Mutating a minibinder against a cyanobacterial Fis family transcriptional regulator

A helical tyrosine, flanked by aliphatic side chains and bordered by lysines and acidic residues, was the most distinctive residue of the site examined on this Fis family transcriptional regulator from Cyanophyceae. An 86-residue minibinder against the site was mutated in successive rounds, each starting from the best design so far, called the template. All structures and outcomes were computed predictions, and none was checked by experiment.

Target sequence, possibly one domain of the protein: MEPVTITTAAVLGFIFTKSSETLIQKATEAVLNKIKQLRDNIIKPRLQKYKKAQDEIEKFDQGSEADLKVLETYLDLEMIEDKKFAEQVQSLANEINKEFEKQGQGSNVMNVYGGKAYQQNQNQGKIYNADTITIHEKP

Starting binder: KKKKKDKKELKKILKKILKYLLKLAKKYAKKNGGSPKGAKKEIKKLLKEVDSSDPKKIEKKIKKFIKKYNFTKALKLFEKLMIVAQ

Predicted structure:
């Protein structure tokens, strides 16, 4: 079983959106536990120290859409300084891939589904802003 | 309220980037058989300034430093960080 590099965007698209809900409903308990571990025990605690990332995590927890570019940027920051953390993220994401492959859902599920979900998340932001003059919304 | 918290978080991010740039400068000097002495001095000066200076001034100085040493990956991440942390 050959591990692949799973992009930061794909990881976040898979674990911080509702787009994977149908696939997750079919998942075994082992896969669901690994997804929960990656999202709730590994990534959230690292990002919660950044107020902007915490705000987006709270949106997701309340059922709204998180801005994945914000989460991705802070996740990339944490991963460049902490090789062990980066390895934890990649390892668990590859475990999830392997479990879905065992279930016959295809290879590289995280990159395929997560990548699409990330792009959809970013496209929704662009669509909603296309009808307005560029707005510098003050924080 | 929000402006004060944003400045504190931005200073943390700038310090974290500066510490990462220190690692890059050390690797660059080691790979080329040189000393990171000049780059380290610039980074240490910026680290001292970050707590007392306008974060936007420090942002500009960090960007100039990254471009000076051609740290392309760091530049892309830094530019994204300055957009999302604003």
């Amino acid at each position: 079983m050959e591990p692949v590099t799973i992009t930061t965007a794909a990881v976040l698209g898979f674990i911080f959106t509702k787009s994977s809900e149908t696939l997750i409903q079919k998942a075994t308990e082992a896969v669901l536990n690994k997804i929960k571990q990656l999202r709730d025990n590994i990534i959230k605690p690292r990002l919660q120290k950044y107020k902007k990332a915490q705000d987006e995590i709270e949106k997701f927890d309340q059922g709204s859409e998180a801005d994945l570019k914000v989460l991705e940027t802070y996740l990339d920051l944490e991963m460049i300084e902490d090789k062990k953390f980066a390895e934890q993220v990649q390892s668990l994401a590859n475990e999830i891939n392997k479990e879905f492959e065992k279930q016959g859902q295809g290879s590289n599920v995280m990159n395929v589904y997560g990548g699409k979900a990330y792009q959809q998340n970013q496209n929704q932001g662009k669509i909603y802003n296309a009808d307005t003059i560029t707005i510098h919304e003050k924080p | 309220k929000k402006k004060k918290k944003d400045k504190k978080e931005l200073k943390k991010i700038l310090k974290k980037i500066l510490k990462y740039l220190l690692k890059l400068a050390k690797k660059y000097a080691k790979k080329n058989g040189g000393s990171p002495k000049g780059a380290k001095k610039e980074i240490k000066k910026l680290l001292k300034e970050v707590d007392s200076s306008d974060p936007k001034k420090i942002e500009k100085k960090i960007k100039k430093f990254i471009k000076k040493y051609n740290f392309t990956k760091a530049l892309k991440l830094f530019e994204k960080l300055m957009i999302v942390a604003q």

The starting binder met the target mainly through two helices. From helix 1, Glu9 lay against target Tyr50 and Lys51, Ile13 against Tyr50, Tyr74 and Leu77, Lys16 against Leu77 and Glu81, Ile17 against Leu77, and Tyr20 against Ile80. From helix 4, the binder's own Leu77, Lys80, Leu81 and Val84 together covered target Val70, Thr73, Tyr74, Leu77 and Ile80.

Round 1 changed binder Ile17 to Lys and Lys80 to Ile, and predicted binding was greatly reduced. Ile17 had rested on target Leu77, while Lys80 had touched target Thr73 and formed a salt bridge with Asp76. The variant could not be placed reliably on the target. A charge facing the nonpolar leucine was a plausible cause, although the two mutations were not separated.

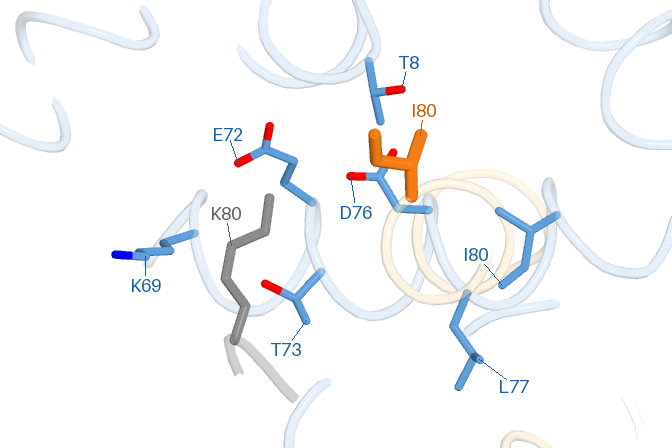
Lys80 to Ile, overlaid on the earlier pose, with the old side chain gray, the new one orange and target residues including Thr73, Asp76 and Leu77 blue. Here and below, any dashes link polar atoms that lie close in one sampled model; a bond that most other predictions lack is treated as absent in the text.

In round 2, mutating binder Lys12 to Glu left predicted binding essentially unchanged, and the template was retained. Neither side chain at this helix 1 position made lasting contact with the target, which may explain why the charge reversal was tolerated. Binder Glu9 lost its hydrogen bond to target Tyr74 at no evident cost.

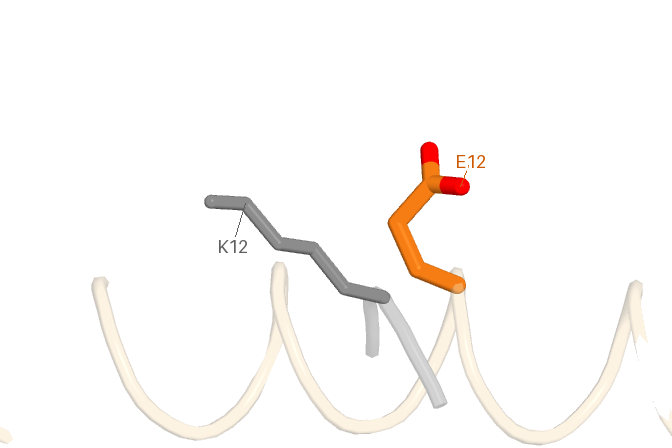
Lys12 to Glu, with no target residue near enough to be drawn.

Round 3 combined Glu9 to Val with Ala85 to Ser and gave neither a predicted gain nor a loss, so the pair was not adopted. Binder Glu9 had hydrogen-bonded to target Tyr74 and the Lys51 backbone, whereas valine only grazed Tyr50. On helix 4, Ser85 made a backbone hydrogen bond to target Lys52, which alanine had merely brushed. Either these contacts mattered little or the changes offset each other.

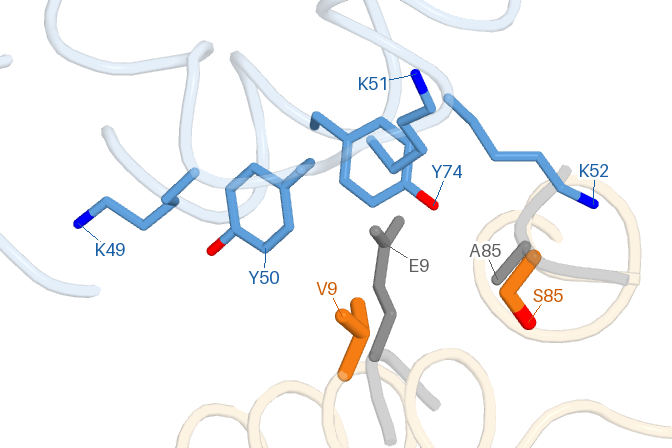
Glu9 to Val and Ala85 to Ser, with target Tyr50, Lys51, Lys52 and Tyr74.

Leu81 to His and Val84 to Gln, in round 4, produced a far poorer predicted binder. Both original helix 4 residues had lain against target Thr73 and Tyr74, with Leu81 also reaching target Leu77 and Val84 reaching Val70. No dependable binding mode remained. Polar groups were probably ill suited to this largely nonpolar patch, where they would shed water with little compensation.

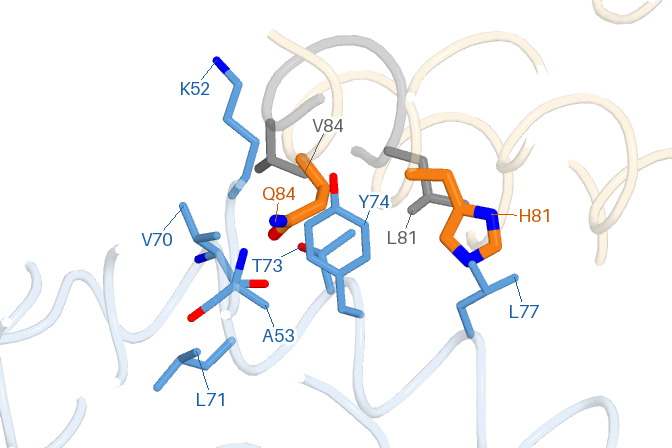
Leu81 to His and Val84 to Gln, overlaid on the earlier pose, with target Val70, Thr73, Tyr74 and Leu77.

Round 5 mutated only binder Lys16 to Tyr, and the modelled interaction became much weaker. Despite lying near the like charge of target Lys49, this helix 1 lysine had formed salt bridges with target Glu78 and Glu81 and leaned on Leu77. With tyrosine, the binder's placement became uncertain. A bulky, neutral ring cannot form those ion pairs, suggesting that the acidic patch needed a flexible, positively charged partner.

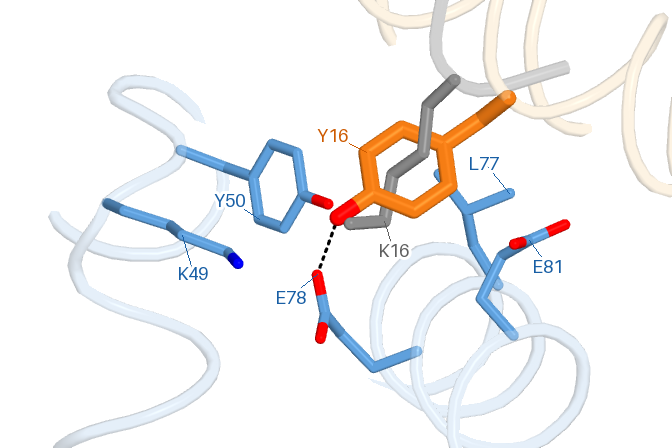
Lys16 to Tyr, with target Lys49, Leu77, Glu78 and Glu81.

In round 6, Glu9 to His and Ile13 to His brought a large predicted loss. Binder Ile13 had fitted among target Tyr50, Tyr74 and Leu77, one helical turn from Glu9 and its hydrogen bonds, and the variant had no well-defined position on the target. Since position 9 had tolerated valine, a polar ring in the hydrophobic cluster at position 13 was the likelier problem, though neither histidine was tried alone.

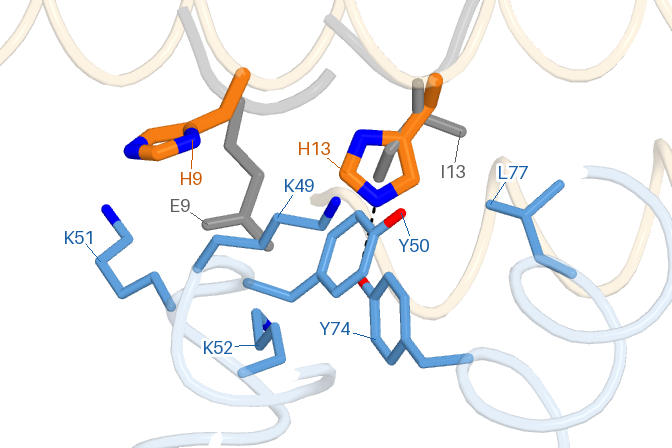
Glu9 to His and Ile13 to His, with target Tyr50, Lys51, Tyr74 and Leu77.

Round 7 changed binder Gln86 to Tyr without appreciably altering predicted affinity, and glutamine was kept. This terminal loop residue hydrogen-bonded to target Lys52 through its backbone in both versions, so the identity of its side chain appeared to matter little.

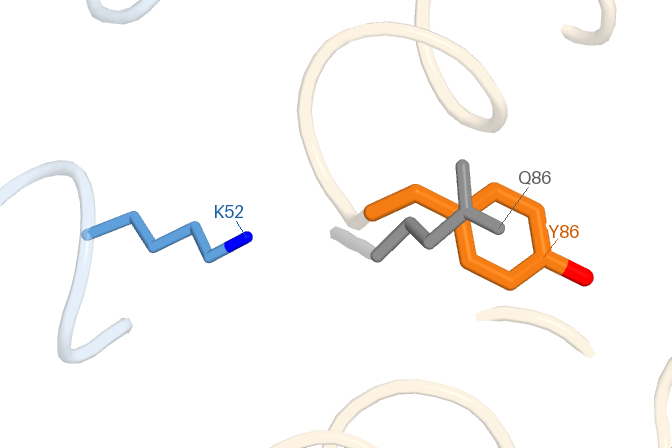
Gln86 to Tyr, with target Lys52.

With Tyr20 to Val and Lys80 to Gln in round 8, predicted binding stayed about the same, and neither was carried forward. Binder Val20 kept the contact with target Ile80 and added Glu81. Gln80 lay against target Lys69 and Thr73 but lacked the Asp76 salt bridge. Elsewhere, binder Lys23 gained a hydrogen bond to the target Glu81 backbone, while Glu9 lost its contacts with target Tyr50 and Tyr74. The salt bridge thus seemed replaceable, pointing indirectly to position 17 as the difficulty in round 1.

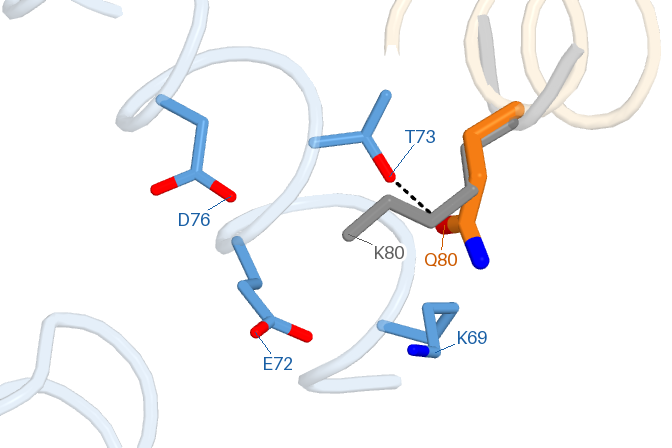
Lys80 to Gln, with target Lys69, Glu72, Thr73 and Asp76.

Round 9 introduced Ile17 to Asn and Lys23 to Met, a pair expected to reduce affinity sharply. Binder Lys23 had only skimmed target Glu81, whereas Ile17 had sat against target Leu77, and no reliable complex emerged for the variant. Both polar replacements of Ile17 had now accompanied large losses, consistent with a need for a hydrophobic residue there, although each came with another mutation.

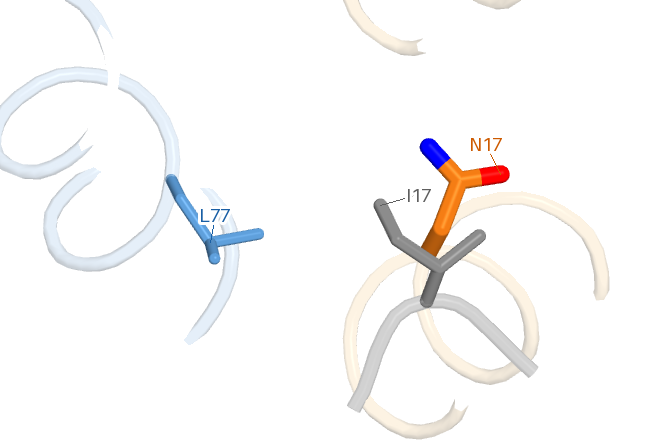
Ile17 to Asn, with target Leu77.

Ile13 to Pro and Lys16 to Asp made a poorer predicted binder in round 10. The original helix 1 residues had engaged the target's two tyrosines, Leu77, Glu78 and Glu81, but the new contacts could not be assigned with confidence. Proline tends to disrupt helices, and aspartate would face two negatively charged glutamates, so either could have contributed. The starting design remained the template.

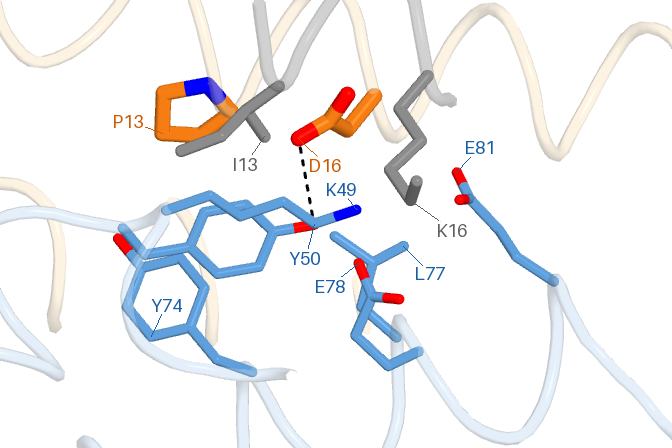
Ile13 to Pro and Lys16 to Asp, with target Tyr50, Tyr74, Leu77, Glu78 and Glu81.

Round 11 changed Lys2 to Met and Glu59 to Ala, and predicted binding was improved. Binder position 2 lay in the N-terminal loop and position 59 in helix 3, and neither engaged the target consistently before or after mutation. The contacts therefore did not explain the gain. Both mutations entered the template.

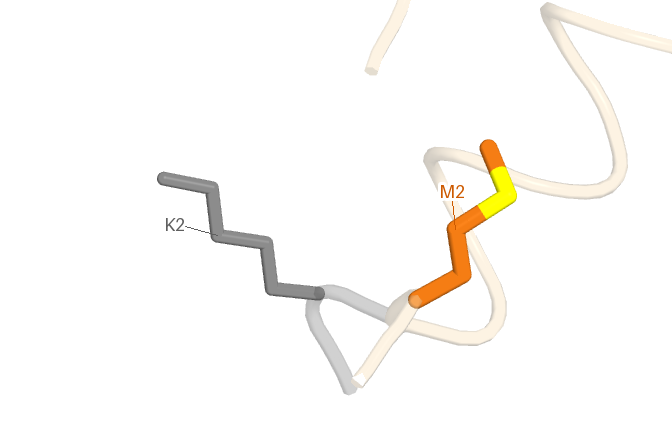
Lys2 to Met, with the old binder overlaid on the new pose and no target residue close enough to draw.

In round 12, mutating binder Val84 to Leu made the modelled interaction much stronger. Leucine preserved the contacts with target Val70, Thr73 and Tyr74 and also reached Lys52, both resting against it and forming a backbone hydrogen bond to it. Binder Leu77 gained a contact with target Thr73, while Ile13 lost its contact with target Tyr74 and Gln86 its bond to Lys52. The longer nonpolar side chain probably filled the patch more completely, and leucine also suits a helix better than valine does. This variant became the template.

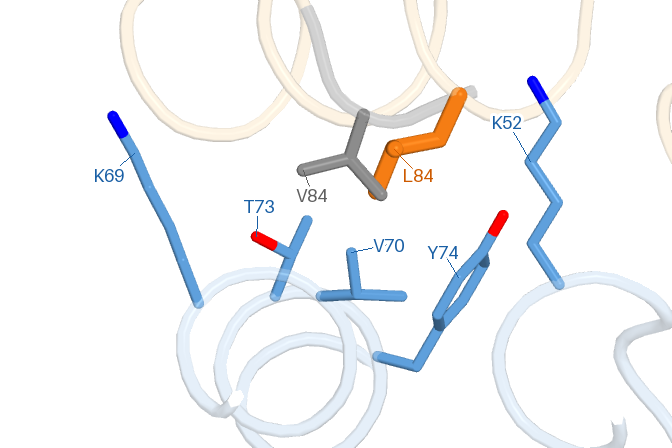
Val84 to Leu, with target Lys52, Val70, Thr73 and Tyr74.

Round 13 paired Lys23 to Arg with Ala85 to Gln, which together were expected to enhance affinity. In the template, binder Lys23 had hydrogen-bonded to the backbone of target Glu81; arginine bonded to that of Ile80 instead. Gln85 formed a hydrogen bond with target Tyr74, where alanine had made no persistent contact. Longer polar side chains may have reached partners more readily at both ends of the interface, but their separate contributions were unknown. Both were carried forward.

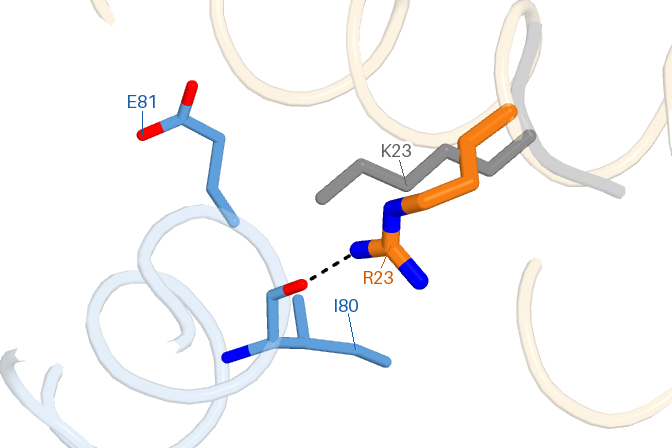
Lys23 to Arg, with target Ile80 and Glu81.

Ala25 to Gly and Gly34 to Lys, in round 14, gave a comparable predicted binder and were not retained. These binder positions, in helix 1 and a loop respectively, had no stable target contacts in either form. Binder Ile17 lost its contact with target Leu77 without apparent penalty, hinting that losing this contact was less harmful than introducing a polar residue there.

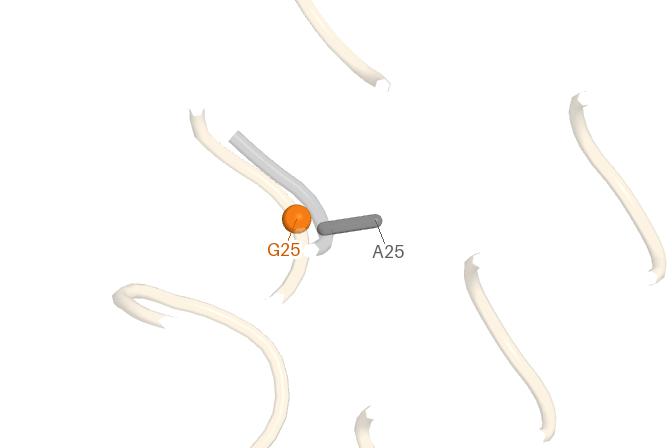
Ala25 to Gly, with no target residue within drawing range.

Round 15 changed Asp6 to Thr and Leu84 to Gln, and predicted binding fell steeply. On helix 1, binder Asp6 had made only marginal contact with target Lys51, and threonine made none that lasted. Gln84 still touched target Val70 and Tyr74 but lost Thr73 and both interactions with Lys52. As in round 4, glutamine at position 84 was a likely contributor, though it was not isolated. The template stood.

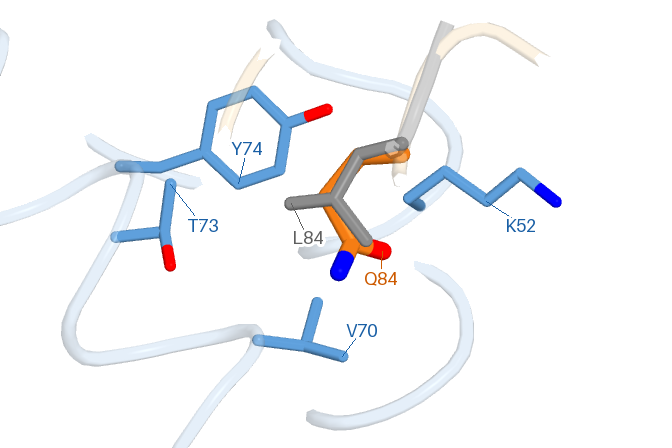
Leu84 to Gln, with target Lys52, Val70, Thr73 and Tyr74.

In round 16, mutating binder Arg23 to Leu left the modelled interaction about as strong as before, and arginine was kept. Leucine gave up the hydrogen bond to the target Ile80 backbone and only brushed that residue, while binder Lys19 came to rest against target Glu81. The arginine's bond was apparently either dispensable or offset by the new contact.

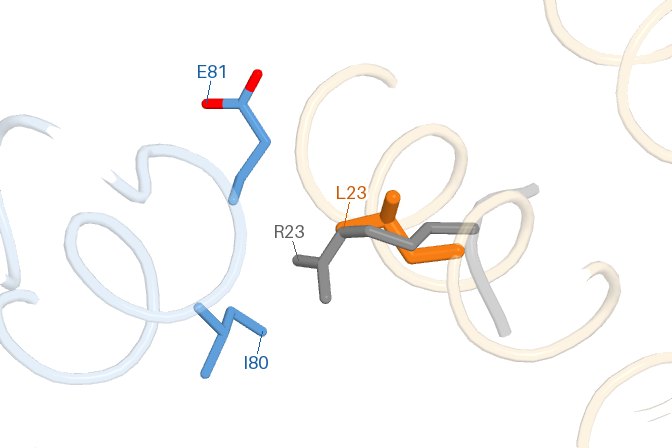
Arg23 to Leu, with target Ile80 and Glu81.

The best design was the template established in round 13, carrying Lys2 to Met, Lys23 to Arg, Glu59 to Ala, Val84 to Leu and Ala85 to Gln. It was a far better predicted binder than the starting design, and its interface was modelled with confidence.

Final binder: KMKKKDKKELKKILKKILKYLLRLAKKYAKKNGGSPKGAKKEIKKLLKEVDSSDPKKIAKKIKKFIKKYNFTKALKLFEKLMILQQ

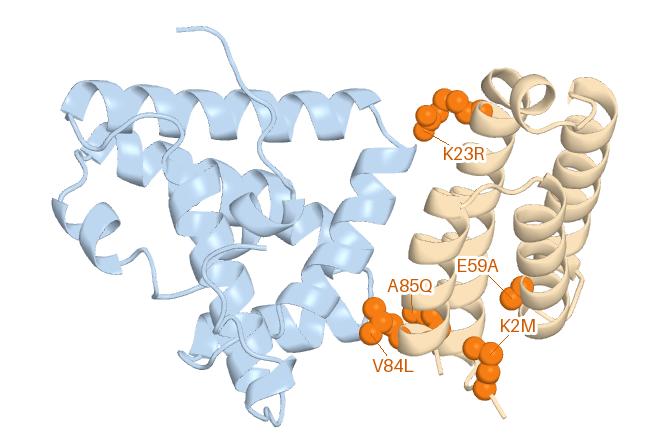
The whole final complex, with the target pale blue, the binder pale orange and side chains that differ from the start as orange spheres.

Overall, the predictions favored a nonpolar binder face over target Val70, Thr73, Tyr74, Leu77 and Ile80. Leucine at binder position 84 had the clearest support, while the case for Ile13, Ile17 and Leu81 rested on paired mutations. They also favored Lys16 opposite target Glu78 and Glu81, probably for its positive charge. Arg23 and Gln85, bonding to the target Ile80 backbone and Tyr74 respectively, helped as a pair, although position 23 also accepted leucine; Met2 and Ala59 helped together for no visible reason. Binder positions 9, 12, 20, 80 and 86 each tolerated at least one replacement. The changes to avoid, by these predictions, were polar or charged side chains at positions 13, 17, 81 and 84, proline at position 13, and an aromatic or acidic residue in place of Lys16.